Biochemist: The target is a DUF192 domain-containing protein from Pseudomonadota.

Target sequence: MAQTPGAPLDLATFPRTSLEITHRGEHHAVRKYPFDVWVADTPERAQQGLMFVSDLPEGRGMVFPLESPRVETMWMKNTYIELDMLFIGAQGRVTKIIERAQPMSMTMLSSNTPVSGVLELKGGEVAKLGLKVGDTVAWKKPTP

Starting minibinder: ESILQVLFKVLEAYKTLPGKRIAPFTFEGKEFTATVDVKVRGNVSFITLTAKVDGIDYRMLDPDEN

Structure prediction before any mutation:
């Protein structure tokens, strides 16, 4: 009898950084939404992502930076909670949003166009905050 | 058949072959290659597929449990 392959990476070991989503409405209305995010900055961290997580704390998420723009594929394998996925293109602009991605789904979820990052939030945050394609996302590179 | 479905089939064909390999494939009558890198750690495989198709870079990551 084999146990589940090695214990998941400890999220406490992932780099953390501040991330801000800027939504620009009509008449110069600007709303800024801060998050404290884990950074999946290695292939191993990106492959695990938010697998095995039973709940996300308020204001938490995970950002998946890419070293160069590419069409990225995500899925919900071994993921217990609904996630909102924001695909981040040039200059931090959100190019695609998938709301409430289905837990445990093996469906490939593609950015469809080259992106520079992906942001995963607790399912429902996009709707709650009124986030839209065209909003911008910025984060600081984490300090070692 | 979409490029993503083709790339997934390539990943599936190579996922049990440890090491870095160049995988040829055809899409819309043209020939391309993907790189499939399978790293085994214990009884888990870490699979990275990358390809360039018509100037666009693609990546698929698939942790596989053996």

Structural biologist: All structures, and every gain, loss or tie in binding, are computed rather than measured.

Biochemist: What does Leu4Ile do in the binder's helix?

Structural biologist: Leu4 only grazes target Thr73, Met108 and Ser110. Computed binding holds about level, so the starting design remains our template, the best design so far. Isoleucine rests against target Met108 and Ser110, apparently to little benefit.

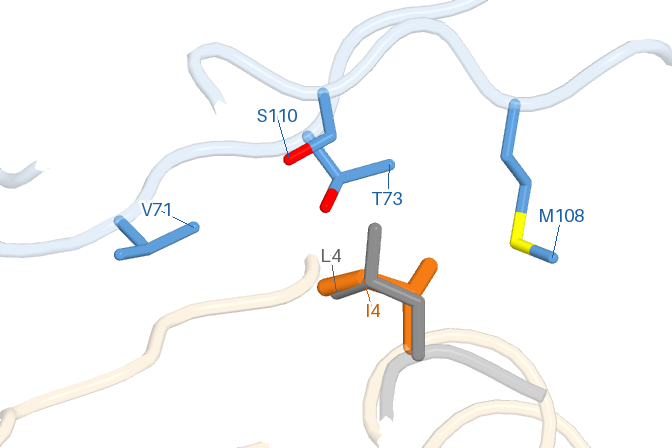
Leu4Ile, with the old side chain gray, the new one orange, and target Val71, Thr73, Met108 and Ser110 blue. Each close-up shows one of several predicted models, with close polar atoms joined by dashes; the text follows the consensus of the predictions, so the two can differ.

Biochemist: And Pro63Glu, in the binder's fourth strand?

Structural biologist: Pro63 lies against target Gln47. The modelled interaction is essentially unchanged, and the template keeps proline. Glutamate meets target Met51 and hydrogen-bonds to Asn78, with a backbone hydrogen bond to Lys77. The cost of stripping water from its charge may cancel those gains.

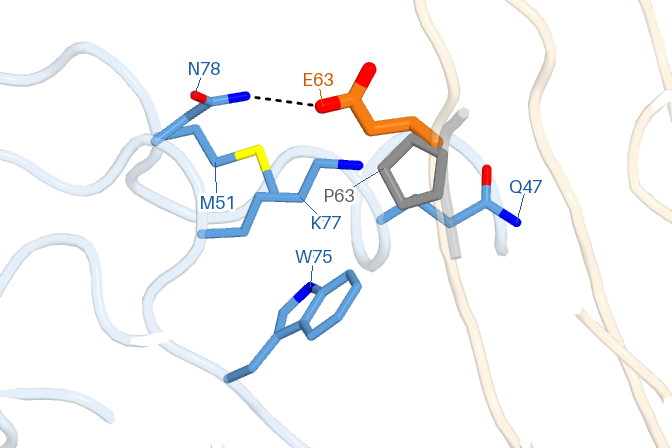
Pro63Glu with target Gln47, Met51, Lys77 and Asn78.

Biochemist: What about Phe46Val, in the third strand?

Structural biologist: The ring sits against target Glu44 and Gln47. Computed binding goes down. Valine touches both, plus target Pro43, but binder Ile47 loses its backbone hydrogen bond to target Gln47, and binder Leu61 loses contact with that residue. The larger ring probably helps seat its neighbors.

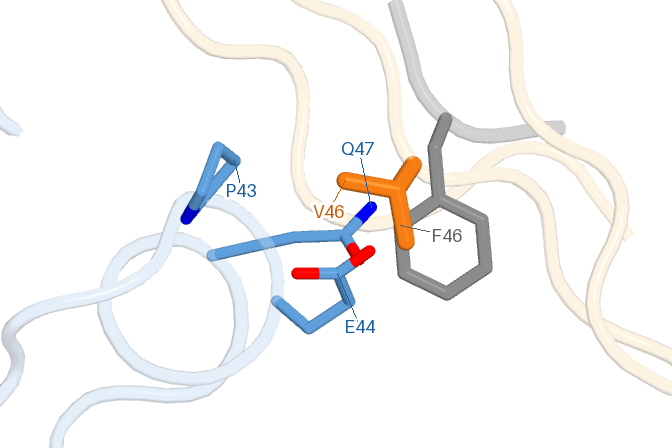
Phe46Val beside target Pro43, Glu44 and Gln47.

Biochemist: Suppose Thr48Leu comes with Tyr58Val?

Structural biologist: Thr48, in strand three, brushes target Gln47, while Tyr58, in strand four, leans on target Val71. The modelled interaction gets much weaker, and the mutant cannot be placed reliably. Losing the aromatic surface may matter, but neither mutation is tested alone.

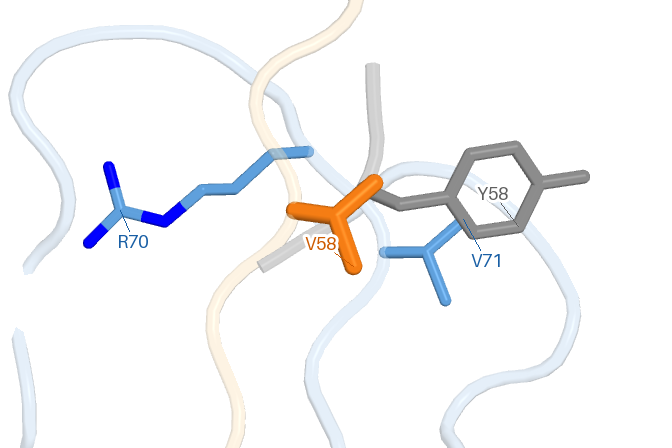
Tyr58Val near target Arg70 and Val71.

Biochemist: How about Phe46Leu with Tyr58Ser?

Structural biologist: These replace the ring on target Glu44 and Gln47 and the ring on target Val71. Computed binding goes down sharply, leaving no trustworthy arrangement to inspect. Smaller side chains plausibly cover too little of either patch.

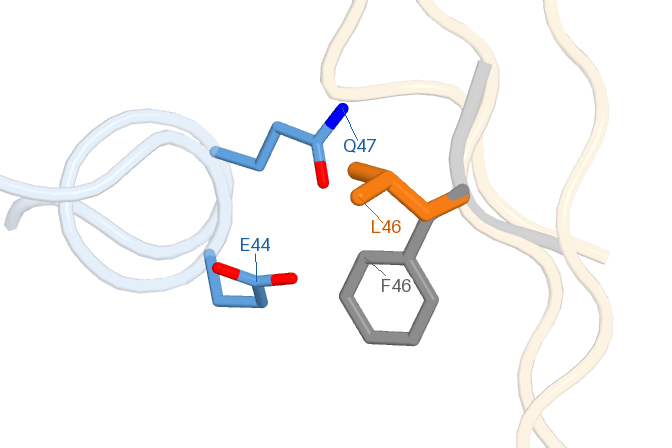
Phe46Leu overlaid on the template's pose, with target Glu44 and Gln47.

Biochemist: What happens with Leu61Asn alone?

Structural biologist: Leu61, in strand four, nestles against target Ala46 and Gln47. The modelled interaction becomes far weaker, and the binder's placement is uncertain. Asparagine is similar in size but polar, which suggests this spot needs a hydrophobic side chain.

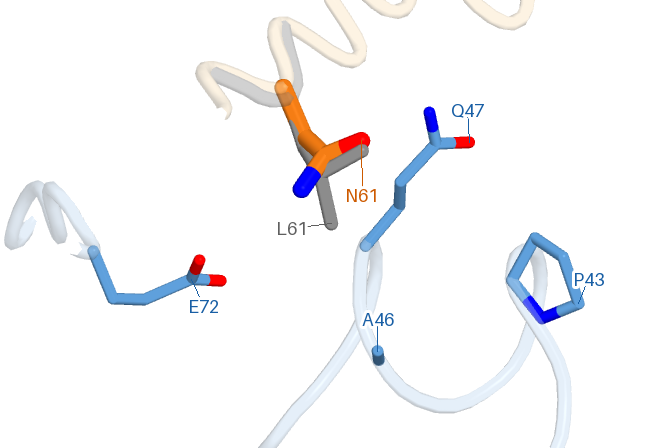
Leu61Asn among target Pro43, Ala46, Gln47 and Glu72.

Biochemist: And Leu4Met plus Asp57Ala?

Structural biologist: Leu4 makes only glancing contacts, but Asp57 lies against target Arg70 and pairs backbone to backbone with target Val71. Computed binding goes down steeply, with no dependable pose. Aspartate's charge may suit the nearby arginine, though methionine could share the blame.

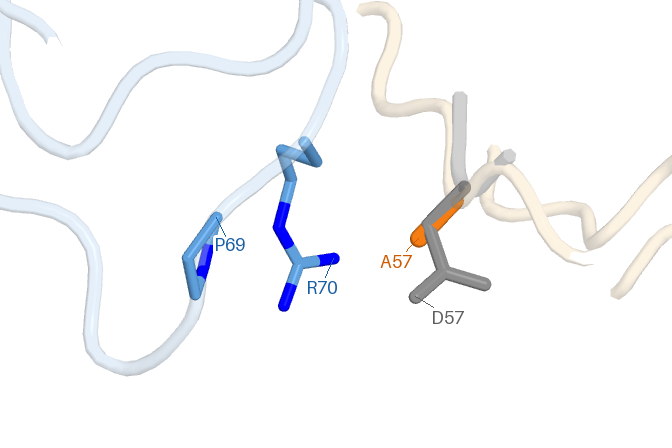
Asp57Ala beside target Pro69 and Arg70.

Biochemist: What of Val44Asn with Arg59Asp?

Structural biologist: Val44, in strand three, touches target Pro5. Arg59 lies along target Arg70 despite their like charges, pairs with target Val71's backbone and forms a salt bridge with target Glu72. This mutant's modelled interaction is much weaker, and its geometry is unresolved. Aspartate might repel target Glu72, and losing valine's nonpolar contact could also hurt.

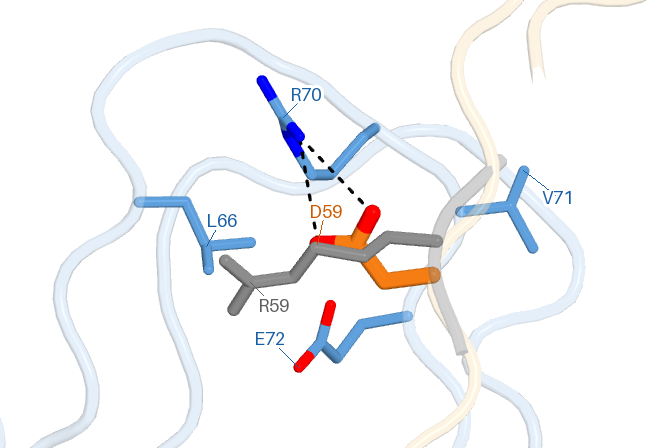
Arg59Asp with target Arg70, Val71 and Glu72.

Biochemist: Take Arg41Glu, Tyr58Glu and Leu61Ile together.

Structural biologist: Arg41, in strand two, skims target Glu44; Tyr58 covers target Val71, and Leu61 meets target Ala46 and Gln47. Computed binding goes far down, and no clear pose emerges. Added negative charge near target glutamates, the missing ring or isoleucine's different branching could each contribute.

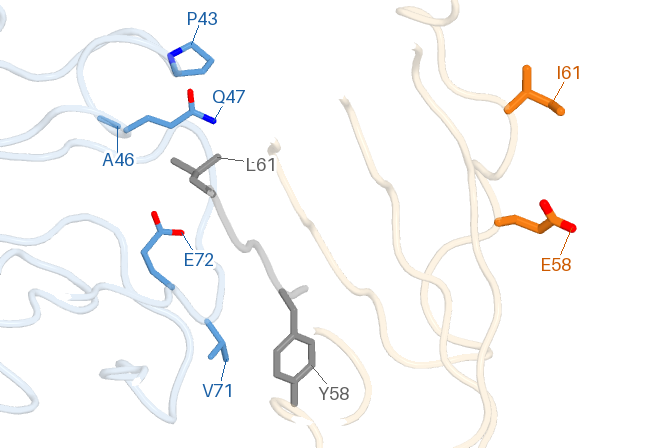
Leu61Ile and Tyr58Glu overlaid on the template's pose, with target Ala46, Gln47, Val71 and Glu72.

Biochemist: And Ile47Thr, Tyr58Trp and Pro63Asp?

Structural biologist: Ile47 has a backbone hydrogen bond to target Gln47, which Pro63 also touches, and Tyr58 sits on target Val71. The modelled interaction gets far weaker, with no reliable contacts to explain why. Keeping an aromatic at binder position 58 is not enough in this combination.

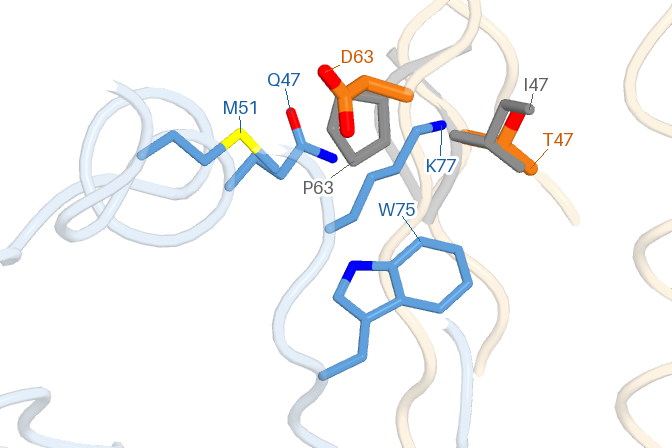
Pro63Asp and Ile47Thr overlaid on the template's pose, with target Gln47, Met51, Trp75 and Lys77.

Biochemist: What do Phe8Lys and Leu61Met do?

Structural biologist: Phe8 reaches from the helix to target Met108, and Leu61 contacts target Ala46 and Gln47. Computed binding goes down, so the starting design is still the template. Lysine retains the contact with target Met108, while methionine keeps target Gln47 but loses Ala46. Binder Arg59 gains a backbone hydrogen bond to target Thr73, and binder Met60 reaches target Met108. Poorer hydrophobic fit at either mutated site may outweigh those additions.

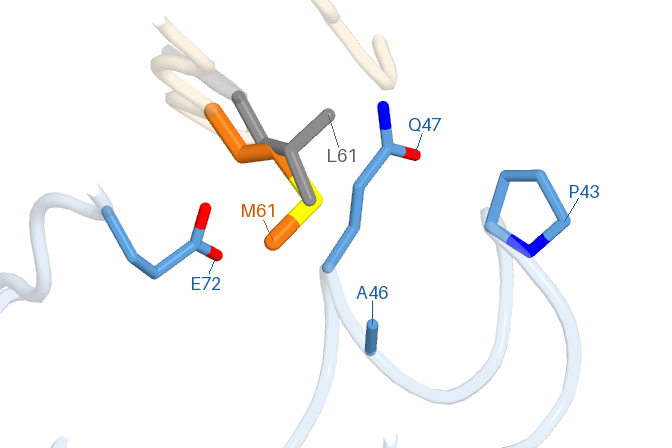
Leu61Met near target Pro43, Ala46, Gln47 and Glu72.

Biochemist: How does Ser2Asp with Thr48Met fare?

Structural biologist: Ser2, in a loop, has no lasting target contact, and Thr48 hardly reaches target Gln47. The modelled interaction gets stronger, and this mutant becomes the template. Binder Asp2 finds no steady partner, but Met48 settles against target Pro43. A long, nonpolar side chain meeting that proline ring is the likelier explanation, though the mutations are not separated.

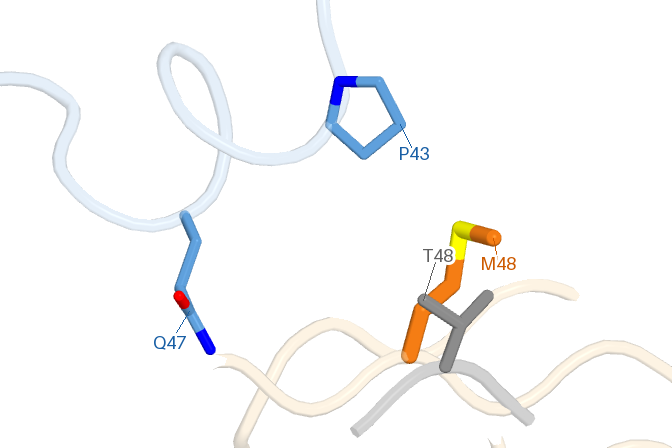
Thr48Met beside target Pro43 and Gln47.

Biochemist: What about Leu17Lys, Glu65Val and Asn66Gln?

Structural biologist: Leu17 is in a loop and the others end the chain; none steadily touches the target in this template. Computed binding goes up, and all three are carried forward. Only binder Val65 gains a contact, with target Phe52. A nonpolar group should suit that ring better than a carboxylate, but the other mutations may contribute.

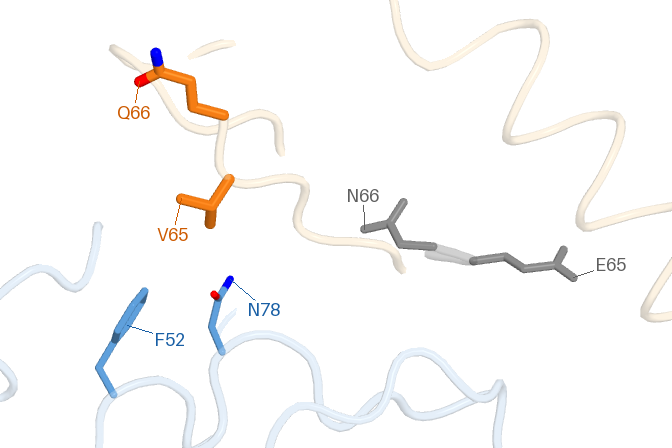
Glu65Val and Asn66Gln near target Phe52 and Asn78, with the old binder overlaid on the new pose.

Biochemist: And Arg41Phe, Asp57Val and Leu61Tyr?

Structural biologist: Arg41 now grazes target Pro8 and Leu9, and Asp57 still engages target Arg70 and Val71. Leu61 touches target Ala46 and Gln47, with a backbone hydrogen bond to Trp75. The modelled interaction gets much weaker, so the template stands. Binder Val57 and Tyr61 preserve their predecessors' contacts, and Phe41 meets target Pro8 and Glu44. However, binder Arg59 loses its salt bridge to target Glu72 and sits near target Arg70's positive charge. Removing aspartate may worsen that repulsion, or the bulky tyrosine may disturb the bridge.

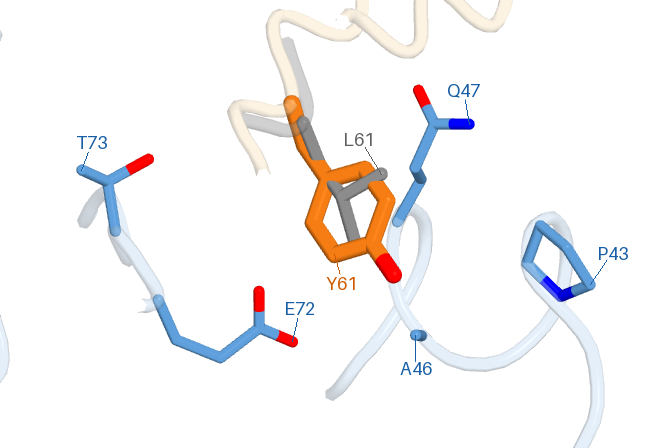
Leu61Tyr among target Ala46, Gln47, Glu72 and Thr73.

Biochemist: What does Pro63Met do by itself?

Structural biologist: Here Pro63 touches target Gln47 and Met51. Computed binding goes up, and methionine joins the template. It contacts target Pro8, Gln47, Gln48 and Phe52, with a backbone hydrogen bond to Lys77. Binder Asp64 gains a salt bridge to that lysine, and binder Phe46 shifts from target Pro8 to Leu9. The broader packing and new bonds probably outweigh two costs: binder Lys15 approaches target Lys77, and binder Leu61 loses its hydrogen bond to target Trp75.

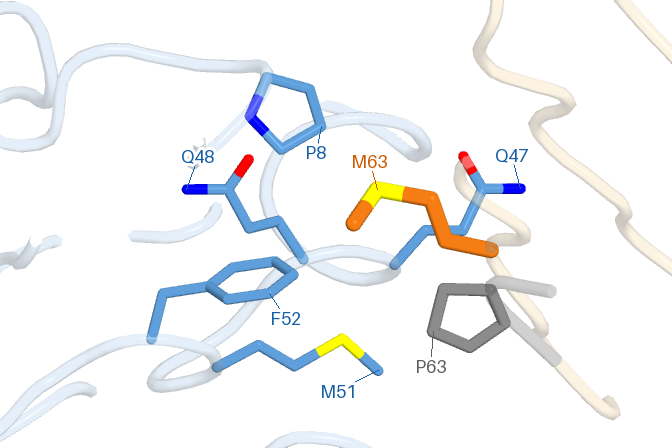
Pro63Met with target Pro8, Gln47, Gln48, Met51 and Phe52.

Biochemist: And Ile22Glu with Met63Ala?

Structural biologist: Ile22, in strand one, has no persistent target contact, whereas Met63 spans the patch just described. The modelled interaction gets weaker, and neither mutation is kept. Binder Glu22 finds no steady partner, Ala63 touches only target Met51, and binder Val65 loses a contact with target Pro8. Alanine seems too short, although glutamate could also affect the binder's fold.

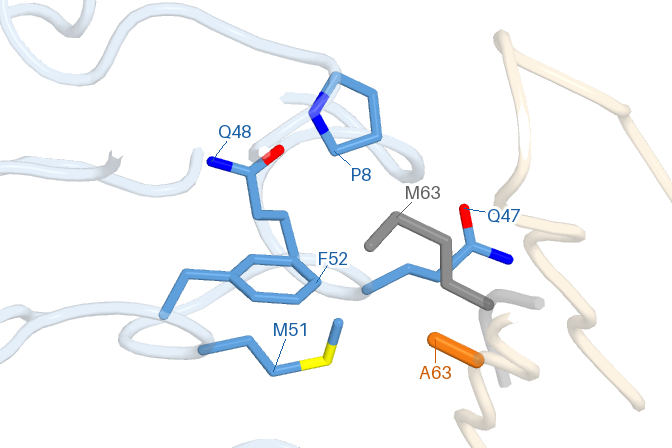
Met63Ala with target Pro8, Gln47, Gln48, Met51 and Phe52.

Biochemist: Which design comes out best overall?

Structural biologist: The one carrying Ser2Asp, Leu17Lys, Thr48Met, Pro63Met, Glu65Val and Asn66Gln. Its modelled interaction is far stronger than the starting design's, and its interface is predicted with confidence.

Final sequence: EDILQVLFKVLEAYKTKPGKRIAPFTFEGKEFTATVDVKVRGNVSFIMLTAKVDGIDYRMLDMDVQ

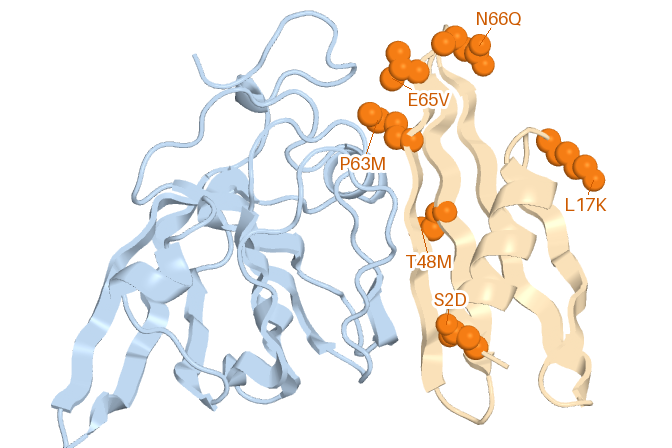
The whole final complex, with the target pale blue, the binder pale orange and side chains that differ from the start as orange spheres.

Biochemist: So what does this target want from a binder?

Structural biologist: The predictions favor a fourth strand that pairs with the backbone of target Val71 and Thr73, with complementary charges along it: binder Asp57 beside target Arg70, binder Arg59 bridging to target Glu72, and binder Asp62 and Asp64 bridging to target Lys77.

They also favor well-fitted hydrophobic side chains around target Gln47. Single mutations support phenylalanine at binder position 46, leucine at 61 and a long, flexible methionine at 63. Evidence from combined mutations, which is less certain, supports binder Met48 on target Pro43, a nonpolar residue at binder position 65, and keeping binder Phe8 and Tyr58.

They argue against shrinking binder Phe46 or making Leu61 polar and, more tentatively, against other replacements of Leu61, trimming Met63, removing Asp57's charge or reversing Arg59's.